An arginine on a helix of glutaredoxin from Thermaceae marked the site addressed by this antibody Fv, amid loops bearing leucines and threonines. Every structure and binding change described here came from computer prediction, and none was measured.

Target: MIRVYGLTGCGPCEVVKLFLKQKNLPFEFLDVQESPEARQKVLEMVGTLTAGVVLEVNGEPIALSGVSIPKLEAWYQEYLRRWRT

Starting design: VH: QVQLVQSGGGVVQPRRSLRLSCAASGFTFSDDVMHWVRQAPGKGLEWVAVIRRKGSKKYYADSVKGRFTVSRDNSKNTLYLQMNSLRAEDTSVYYCARDNFLSDDSGFVYIGLDTWGQGTLVTVSS VL: QPVLTQPPSASGSPGQRVTISCSGSSSNIGSNEVNWYQQLPGTAPKLLIYSNNKRPSGVPDRFSGSKSGTSASLAISGLQSEDEAVYYCAAEDSGRSNEWVFGGGTKLTVL

The two are predicted to dock like this:
Amino acid sequence: MIRVYGLTGCGPCEVVKLFLKQKNLPFEFLDVQESPEARQKVLEMVGTLTAGVVLEVNGEPIALSGVSIPKLEAWYQEYLRRWRT
Amino acid sequence: QVQLVQSGGGVVQPRRSLRLSCAASGFTFSDDVMHWVRQAPGKGLEWVAVIRRKGSKKYYADSVKGRFTVSRDNSKNTLYLQMNSLRAEDTSVYYCARDNFLSDDSGFVYIGLDTWGQGTLVTVSS
Amino acid sequence: QPVLTQPPSASGSPGQRVTISCSGSSSNIGSNEVNWYQQLPGTAPKLLIYSNNKRPSGVPDRFSGSKSGTSASLAISGLQSEDEAVYYCAAEDSGRSNEWVFGGGTKLTVL
Repeated sequence: MIRVYGLTGCGPCEVVKLFLKQKNLPFEFLDVQESPEARQKVLEMVGTLTAGVVLEVNGEPIALSGVSIPKLEAWYQEYLRRWRT
Repeated sequence: QVQLVQSGGGVVQPRRSLRLSCAASGFTFSDDVMHWVRQAPGKGLEWVAVIRRKGSKKYYADSVKGRFTVSRDNSKNTLYLQMNSLRAEDTSVYYCARDNFLSDDSGFVYIGLDTWGQGTLVTVSS
Repeated sequence: QPVLTQPPSASGSPGQRVTISCSGSSSNIGSNEVNWYQQLPGTAPKLLIYSNNKRPSGVPDRFSGSKSGTSASLAISGLQSEDEAVYYCAAEDSGRSNEWVFGGGTKLTVL
């Protein structure tokens, strides 16, 4: 299960969601402003609620400091290597 | 410029009611979580209530639960605190505060309670 | 009764450095980021430090924050007379409400 930690309505967050949909990857979106549990999970995994959408698979996070298609493609290739083989 | 301007305080007898208002400007009010925090004379800060941007999720400190109601009217950019069954221990300066995230095209930063209203004194005395 | 523990007072002379401690628990400071607020007499609290050690725009770099375990510290270097205020630490608690908890405040006197 892919989890996306971000803010509802944030532009970078929408880009990530669209990318995952285009790859036919199911995901859960978790809003860190509305969910105390999501906030706590981000703090546990990355140590801060600062910059970036967090993508998490099976407890392994990556904070996207600046969202771009090249970064998402790089994440996707690593995702295929680690979790889909 | 981000501002929170408060009104509605005063002197009131115990068991009576009072409604505080907090008018917001300079930001998209409907997108932010809003809090009430109070400060009894000569004392520290005490959290009172939170209302989420959808308005339906509200939480209260145990000391006010069942007596106080937080609400918002996003069309008027205004936050309210309805205080019923007032007690002497409710005497305080009441602050509204914005719980804020900043976001840009690179990410977001959690700030917390970054903008506070000027405060409204409520005195409950016989 | 404040949830976070601060010394009730602190003092220093102009130009000196002072630190203000803040002690909490695993459910607040231990699991959450710490903010500091400055309250000048007769005014609303003003955000001084957020995310443990970050300064909002307009806050001088002589104010600094740190966190270790369940404790936090505010340091003020180059003390000035206008720094005389009450300082509060604050953090969210790991409850369902996004509840903020505060220290009791430290009254800083500049001698």

Binder residues carry the prefix H: (heavy chain) or L: (light chain), target residues have none, and numbering is sequential along each chain. At the start, the arginine, R39, formed a salt bridge with L:E92 and contacted H:F101 and H:Y110. H:F108 lay against the target around L7 and G52, and CDR-H2 met E34.

Trial 1 introduced L:N98R in CDR-L3, where the asparagine had rested on P36. The variant ranked better and became the working design. The arginine kept P36, packed against R39 and hydrogen-bonded to Q40, a reach that probably outweighed the nearby like charge. Elsewhere, contacts with T50 appeared, while others with T8, E34 and Q40 were lost.

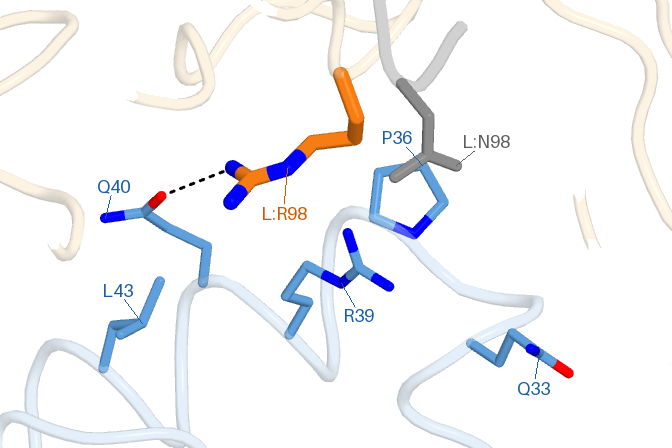
L:N98R near P36, R39 and Q40, with the old side chain gray, the new one orange and target residues blue. The close-ups each come from a single predicted structure, whose polar contacts are dashed; the discussion ignores those that don't recur across predictions.

In trial 2, L:S51R replaced a CDR-L2 serine that grazed T48 and T50. It ranked worse and was dropped. No reliable pose emerged, but a long, charged side chain may have crowded this loop.

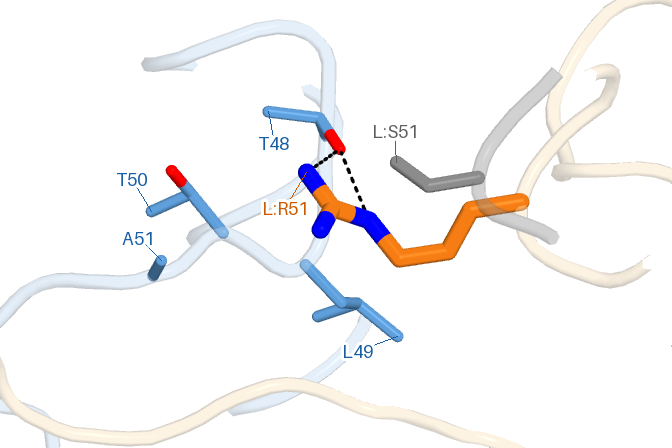
L:S51R with T48, L49, T50 and A51.

Trial 3 tested H:Y110D at a CDR-H3 tyrosine that packed against R39 and L49 and made a backbone hydrogen bond with T50. Predicted binding was far weaker. The complex could not be modelled confidently; a possible attraction to R39 apparently did not compensate for losing the ring.

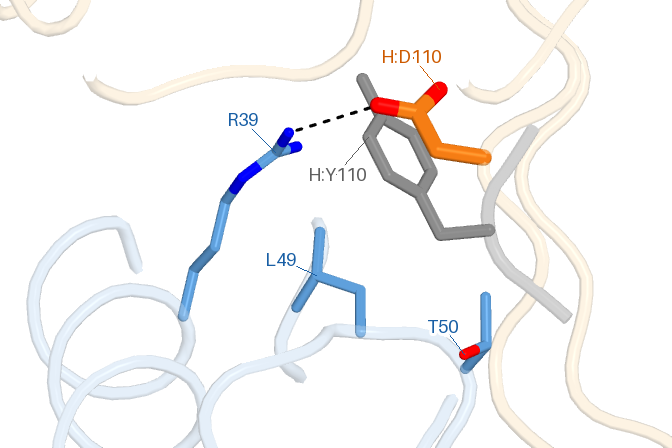
H:Y110D with R39, L49 and T50.

H:D105G, in trial 4, removed a CDR-H3 aspartate that brushed P12 and V67. The ranking was essentially unchanged, and the working design stood. Glycine still skimmed P12, and backbone hydrogen bonds shifted elsewhere, suggesting that the acid had contributed little.

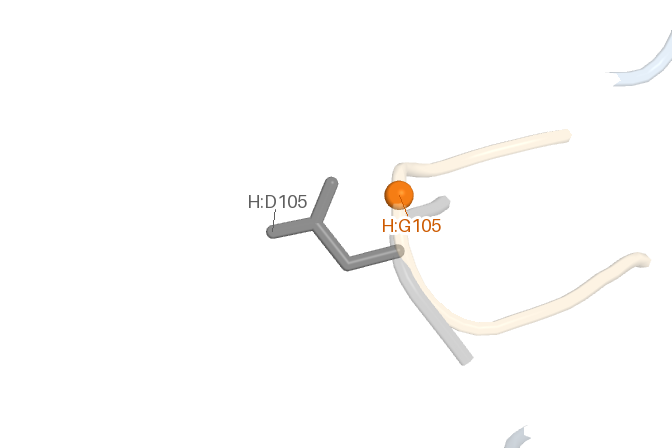
H:D105G, with no target residue near enough to be drawn.

Trial 5 placed H:Y110I at the tyrosine lying against R39 and L49. This variant ranked far worse and was discarded. Its pose was uncertain, but hydrophobicity alone seemed an inadequate substitute for a broad, flat ring.

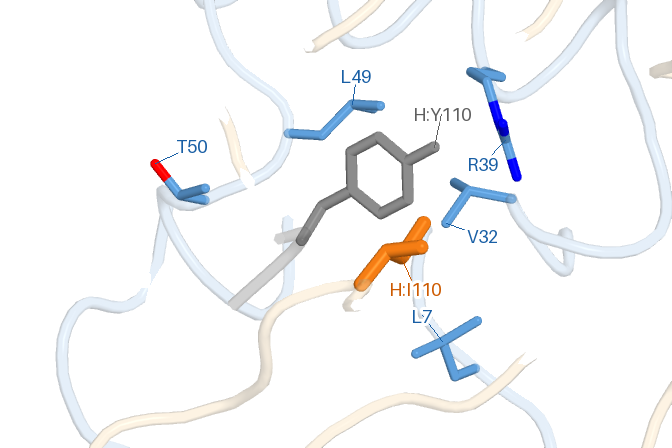
H:Y110I with L7, V32, R39, L49 and T50.

Trial 6 made H:F108H in CDR-H3, where phenylalanine covered G6, L7, C10, C13, G52 and V53. The mutant was predicted to bind more weakly and was set aside. No dependable pose was obtained, though a smaller, more polar ring plausibly suited this nonpolar patch less well.

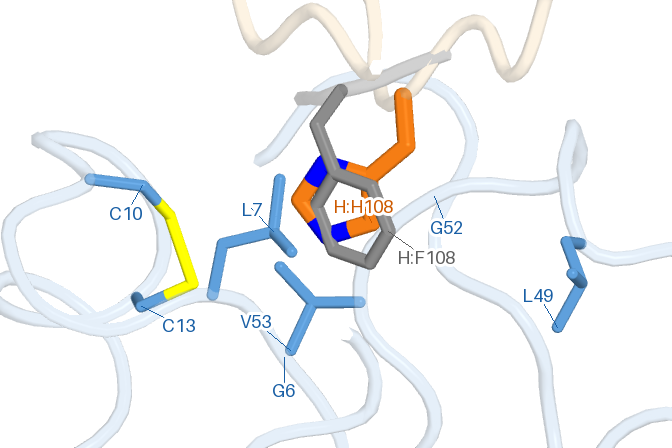
H:F108H with G6, L7, C10, C13, G52 and V53.

In trial 7, L:R98Y exchanged the arginine that touched P36 and R39 and hydrogen-bonded to Q40. It ranked worse, so arginine stayed. The model gave no trustworthy placement; a rigid ring may have been unable to follow the same path to Q40.

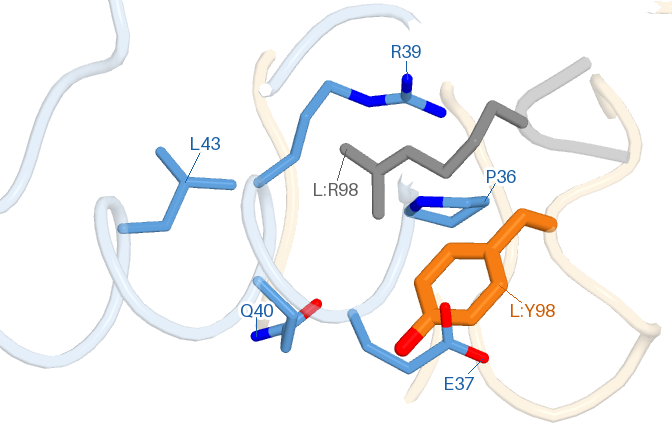
L:R98Y with P36, R39 and Q40.

Trial 8 applied L:R98L to the same arginine spanning P36, R39 and Q40. Predicted binding weakened, and the mutation was rejected. Leucine packed only against R39. Removing the like charge thus appeared to be worth less than the arginine's length and hydrogen bonding.

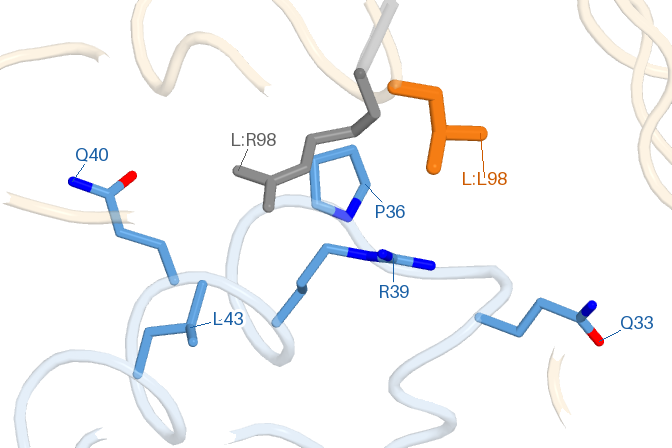
L:R98L with P36, R39 and Q40.

L:E33H, in trial 9, altered a CDR-L1 glutamate that packed against L43 and T48 and hydrogen-bonded to T48 and the L49 backbone. The variant ranked far worse and was not retained. Its pose was unresolved, but histidine probably could not reproduce the carboxylate's hydrogen-bonding geometry.

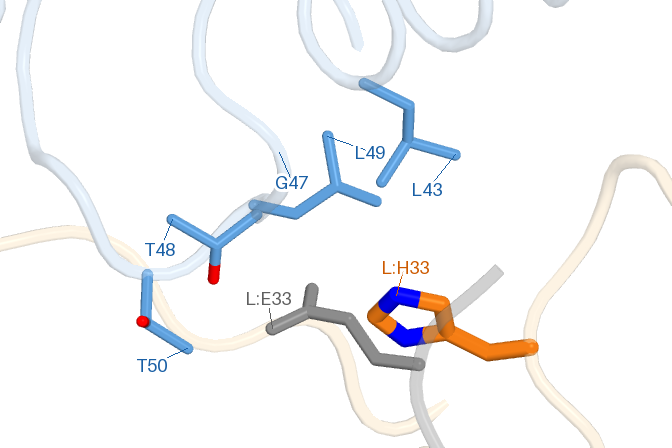
L:E33H with L43, T48, L49 and T50.

Trial 10 introduced H:Y110V at the tyrosine contacting R39, L49 and T50. Binding was predicted to be much weaker, and tyrosine remained. No convincing pose resulted. Like aspartate and isoleucine, valine presumably offered too little surface to span R39 and L49.

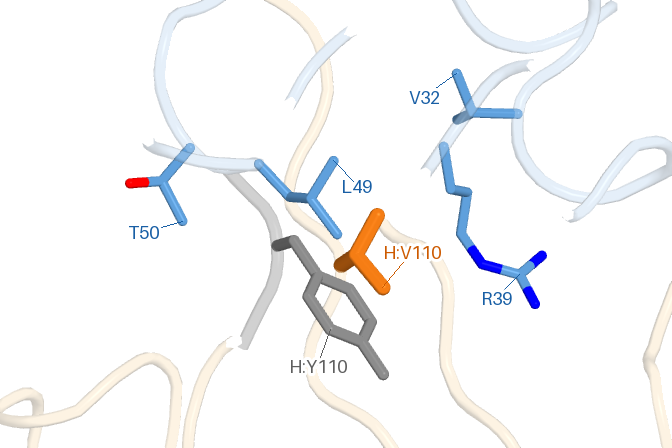
H:Y110V with V32, R39, L49 and T50.

In trial 11, H:G107V changed a CDR-H3 glycine in slight contact with P12. It ranked worse and was left behind. The placement was uncertain; a branched side chain may have crowded the target or restricted the turn before H:F108.

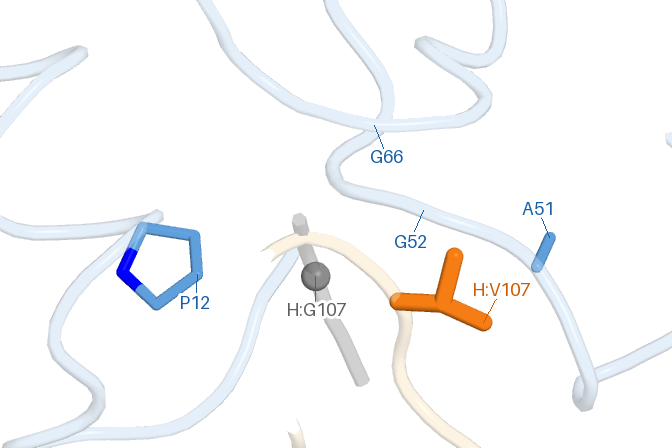
H:G107V with P12, A51, G52 and G66.

Trial 12 made H:S103A at a CDR-H3 serine that lightly touched C10. The variant ranked better and became the working design. Alanine grazed both L7 and C10, and H:F108 gained a backbone-to-backbone hydrogen bond with A51. Removing a hydroxyl beside nonpolar residues may have helped the loop settle.

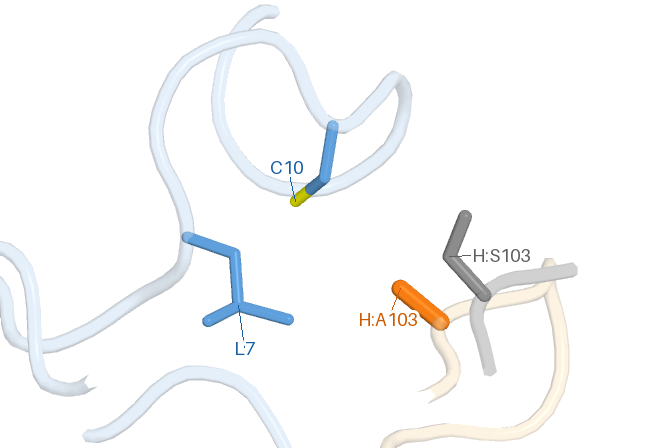
H:S103A with L7 and C10.

Trial 13 tested H:V33P in CDR-H1, where valine packed against Q33. Tighter binding was predicted, and the mutation was carried forward. Proline kept that contact, while H:R52 gained packing on P36 and H:F101 on L49. The benefit may have been indirect, with a stiffer backbone positioning neighboring loops.

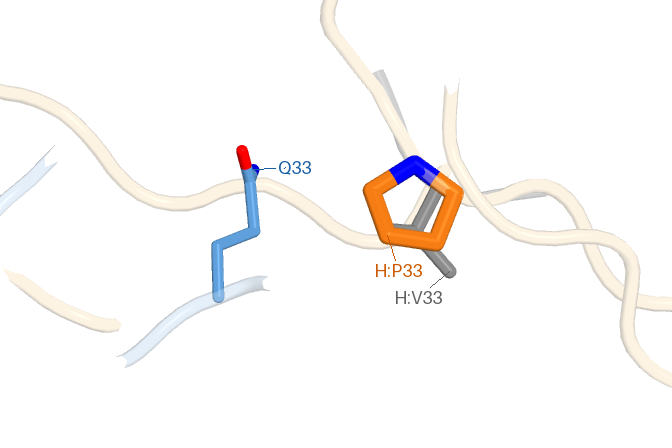
H:V33P with Q33.

In trial 14, L:E33D shortened the glutamate that packed against T48 and hydrogen-bonded to it and to the L49 backbone. It ranked far worse, and glutamate was kept. Aspartate preserved these interactions, but H:R52 lost P36 and H:V109 lost T50. The shorter reach may have shifted the Fv, although the local contacts did not explain so large a drop.

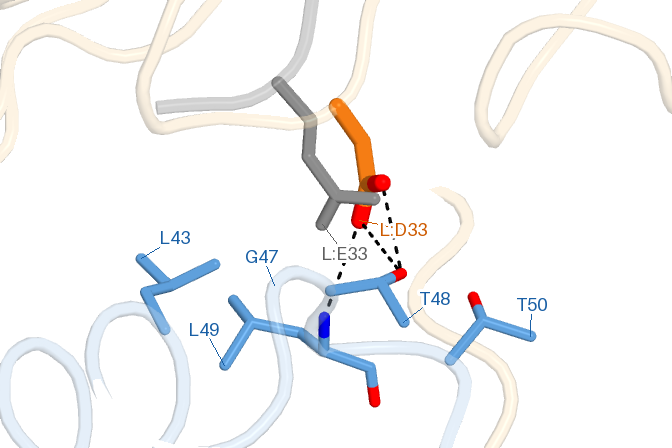
L:E33D with L43, T48, L49 and T50.

Trial 15 combined H:R53K, H:D104T, L:D93E and L:G95T. In CDR-H2, H:R53 had formed a salt bridge with D31 and met E34 through packing and a backbone hydrogen bond. H:D104 in CDR-H3 had brushed P12; in CDR-L3, L:G95 had brushed P36 and L:D93 had no stable contact. The combination ranked better and became the working design. Lysine retained only the E34 packing, and the other mutated positions stayed peripheral. H:F101 gained packing on R39 and H:A103 on C10, while H:F108 traded C10 and C13 for V32, and H:S106 lost its backbone bond to G66. CDR-H3 may have seated more favorably, but no single mutation could be credited.

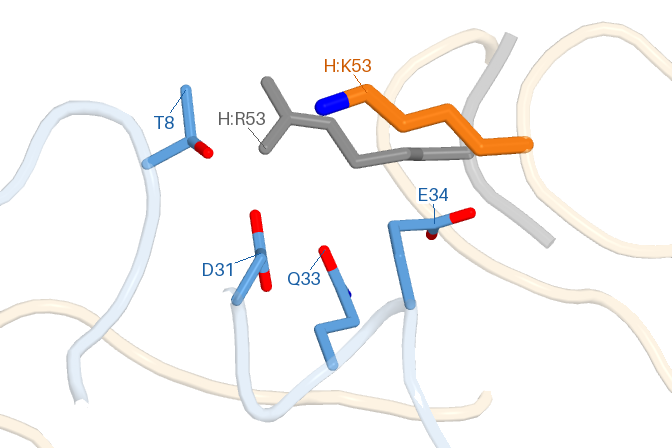
H:R53K with T8, D31, Q33 and E34.

Trial 16 introduced L:E92D at the CDR-L3 glutamate paired with R39. The variant was predicted to bind far more weakly and was discarded. Aspartate still formed the salt bridge, so the contacts left the loss unexplained. Side-chain length may have mattered as well as charge.

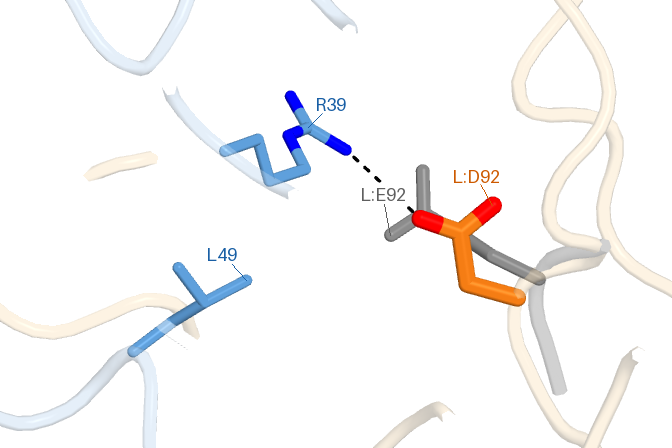
L:E92D with R39 and L49.

Trial 17 combined H:D99N, H:L102Q, H:A103G and H:Y110N in CDR-H3. The first two original residues had grazed Q33 and L7, respectively; H:A103 had packed against C10, and H:Y110 had packed against L49 and shared a backbone hydrogen bond with it. The set ranked far worse and was not adopted. No credible pose was found. Earlier trials made loss of the tyrosine a likely contributor, but the effects could not be separated.

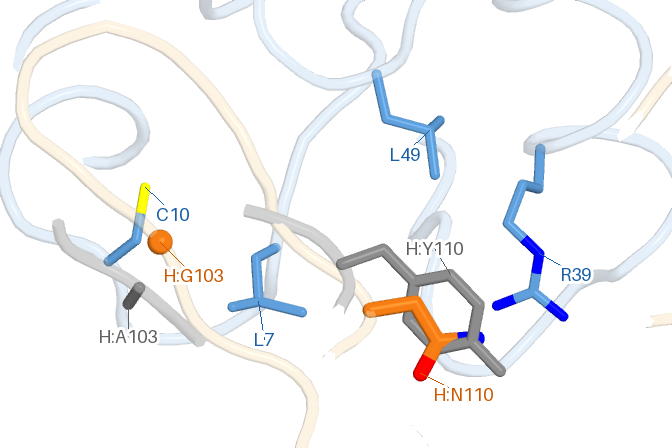
H:Y110N and H:A103G with L7, C10, R39 and L49.

The best design was that of trial 15, carrying H:V33P, H:R53K, H:S103A, H:D104T, L:D93E, L:G95T and L:N98R. It ranked far better than the starting design, and its predicted interface was moderately confident.

Final design: VH: QVQLVQSGGGVVQPRRSLRLSCAASGFTFSDDPMHWVRQAPGKGLEWVAVIRKKGSKKYYADSVKGRFTVSRDNSKNTLYLQMNSLRAEDTSVYYCARDNFLATDSGFVYIGLDTWGQGTLVTVSS VL: QPVLTQPPSASGSPGQRVTISCSGSSSNIGSNEVNWYQQLPGTAPKLLIYSNNKRPSGVPDRFSGSKSGTSASLAISGLQSEDEAVYYCAAEESTRSREWVFGGGTKLTVL

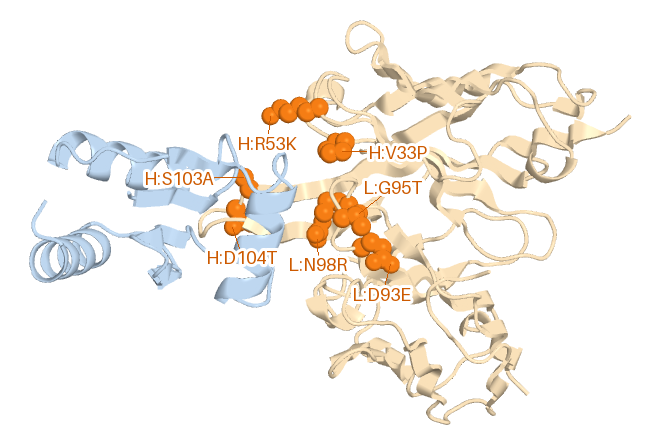
The final complex, with the target pale blue, the binder pale orange and side chains that differ from the start as orange spheres.

Overall, the predictions favored an aromatic CDR-H3 against the target's loops: phenylalanines at H:101 and H:108 covering L7, V32 and L49, and tyrosine at H:110 beside L49, with backbone hydrogen bonds to L49 and A51. Around this core, they favored glutamate at L:33 for T48 and the L49 backbone, glutamate at L:92 for R39, and arginine at L:98 reaching Q40. Alanine at H:103 suited C10, and proline at H:33 suited Q33. The predictions disfavored shortening either glutamate, placing histidine at L:33 or H:108, exchanging H:Y110 for a smaller residue, substituting leucine or tyrosine at L:98, and adding bulk at H:107 or L:51.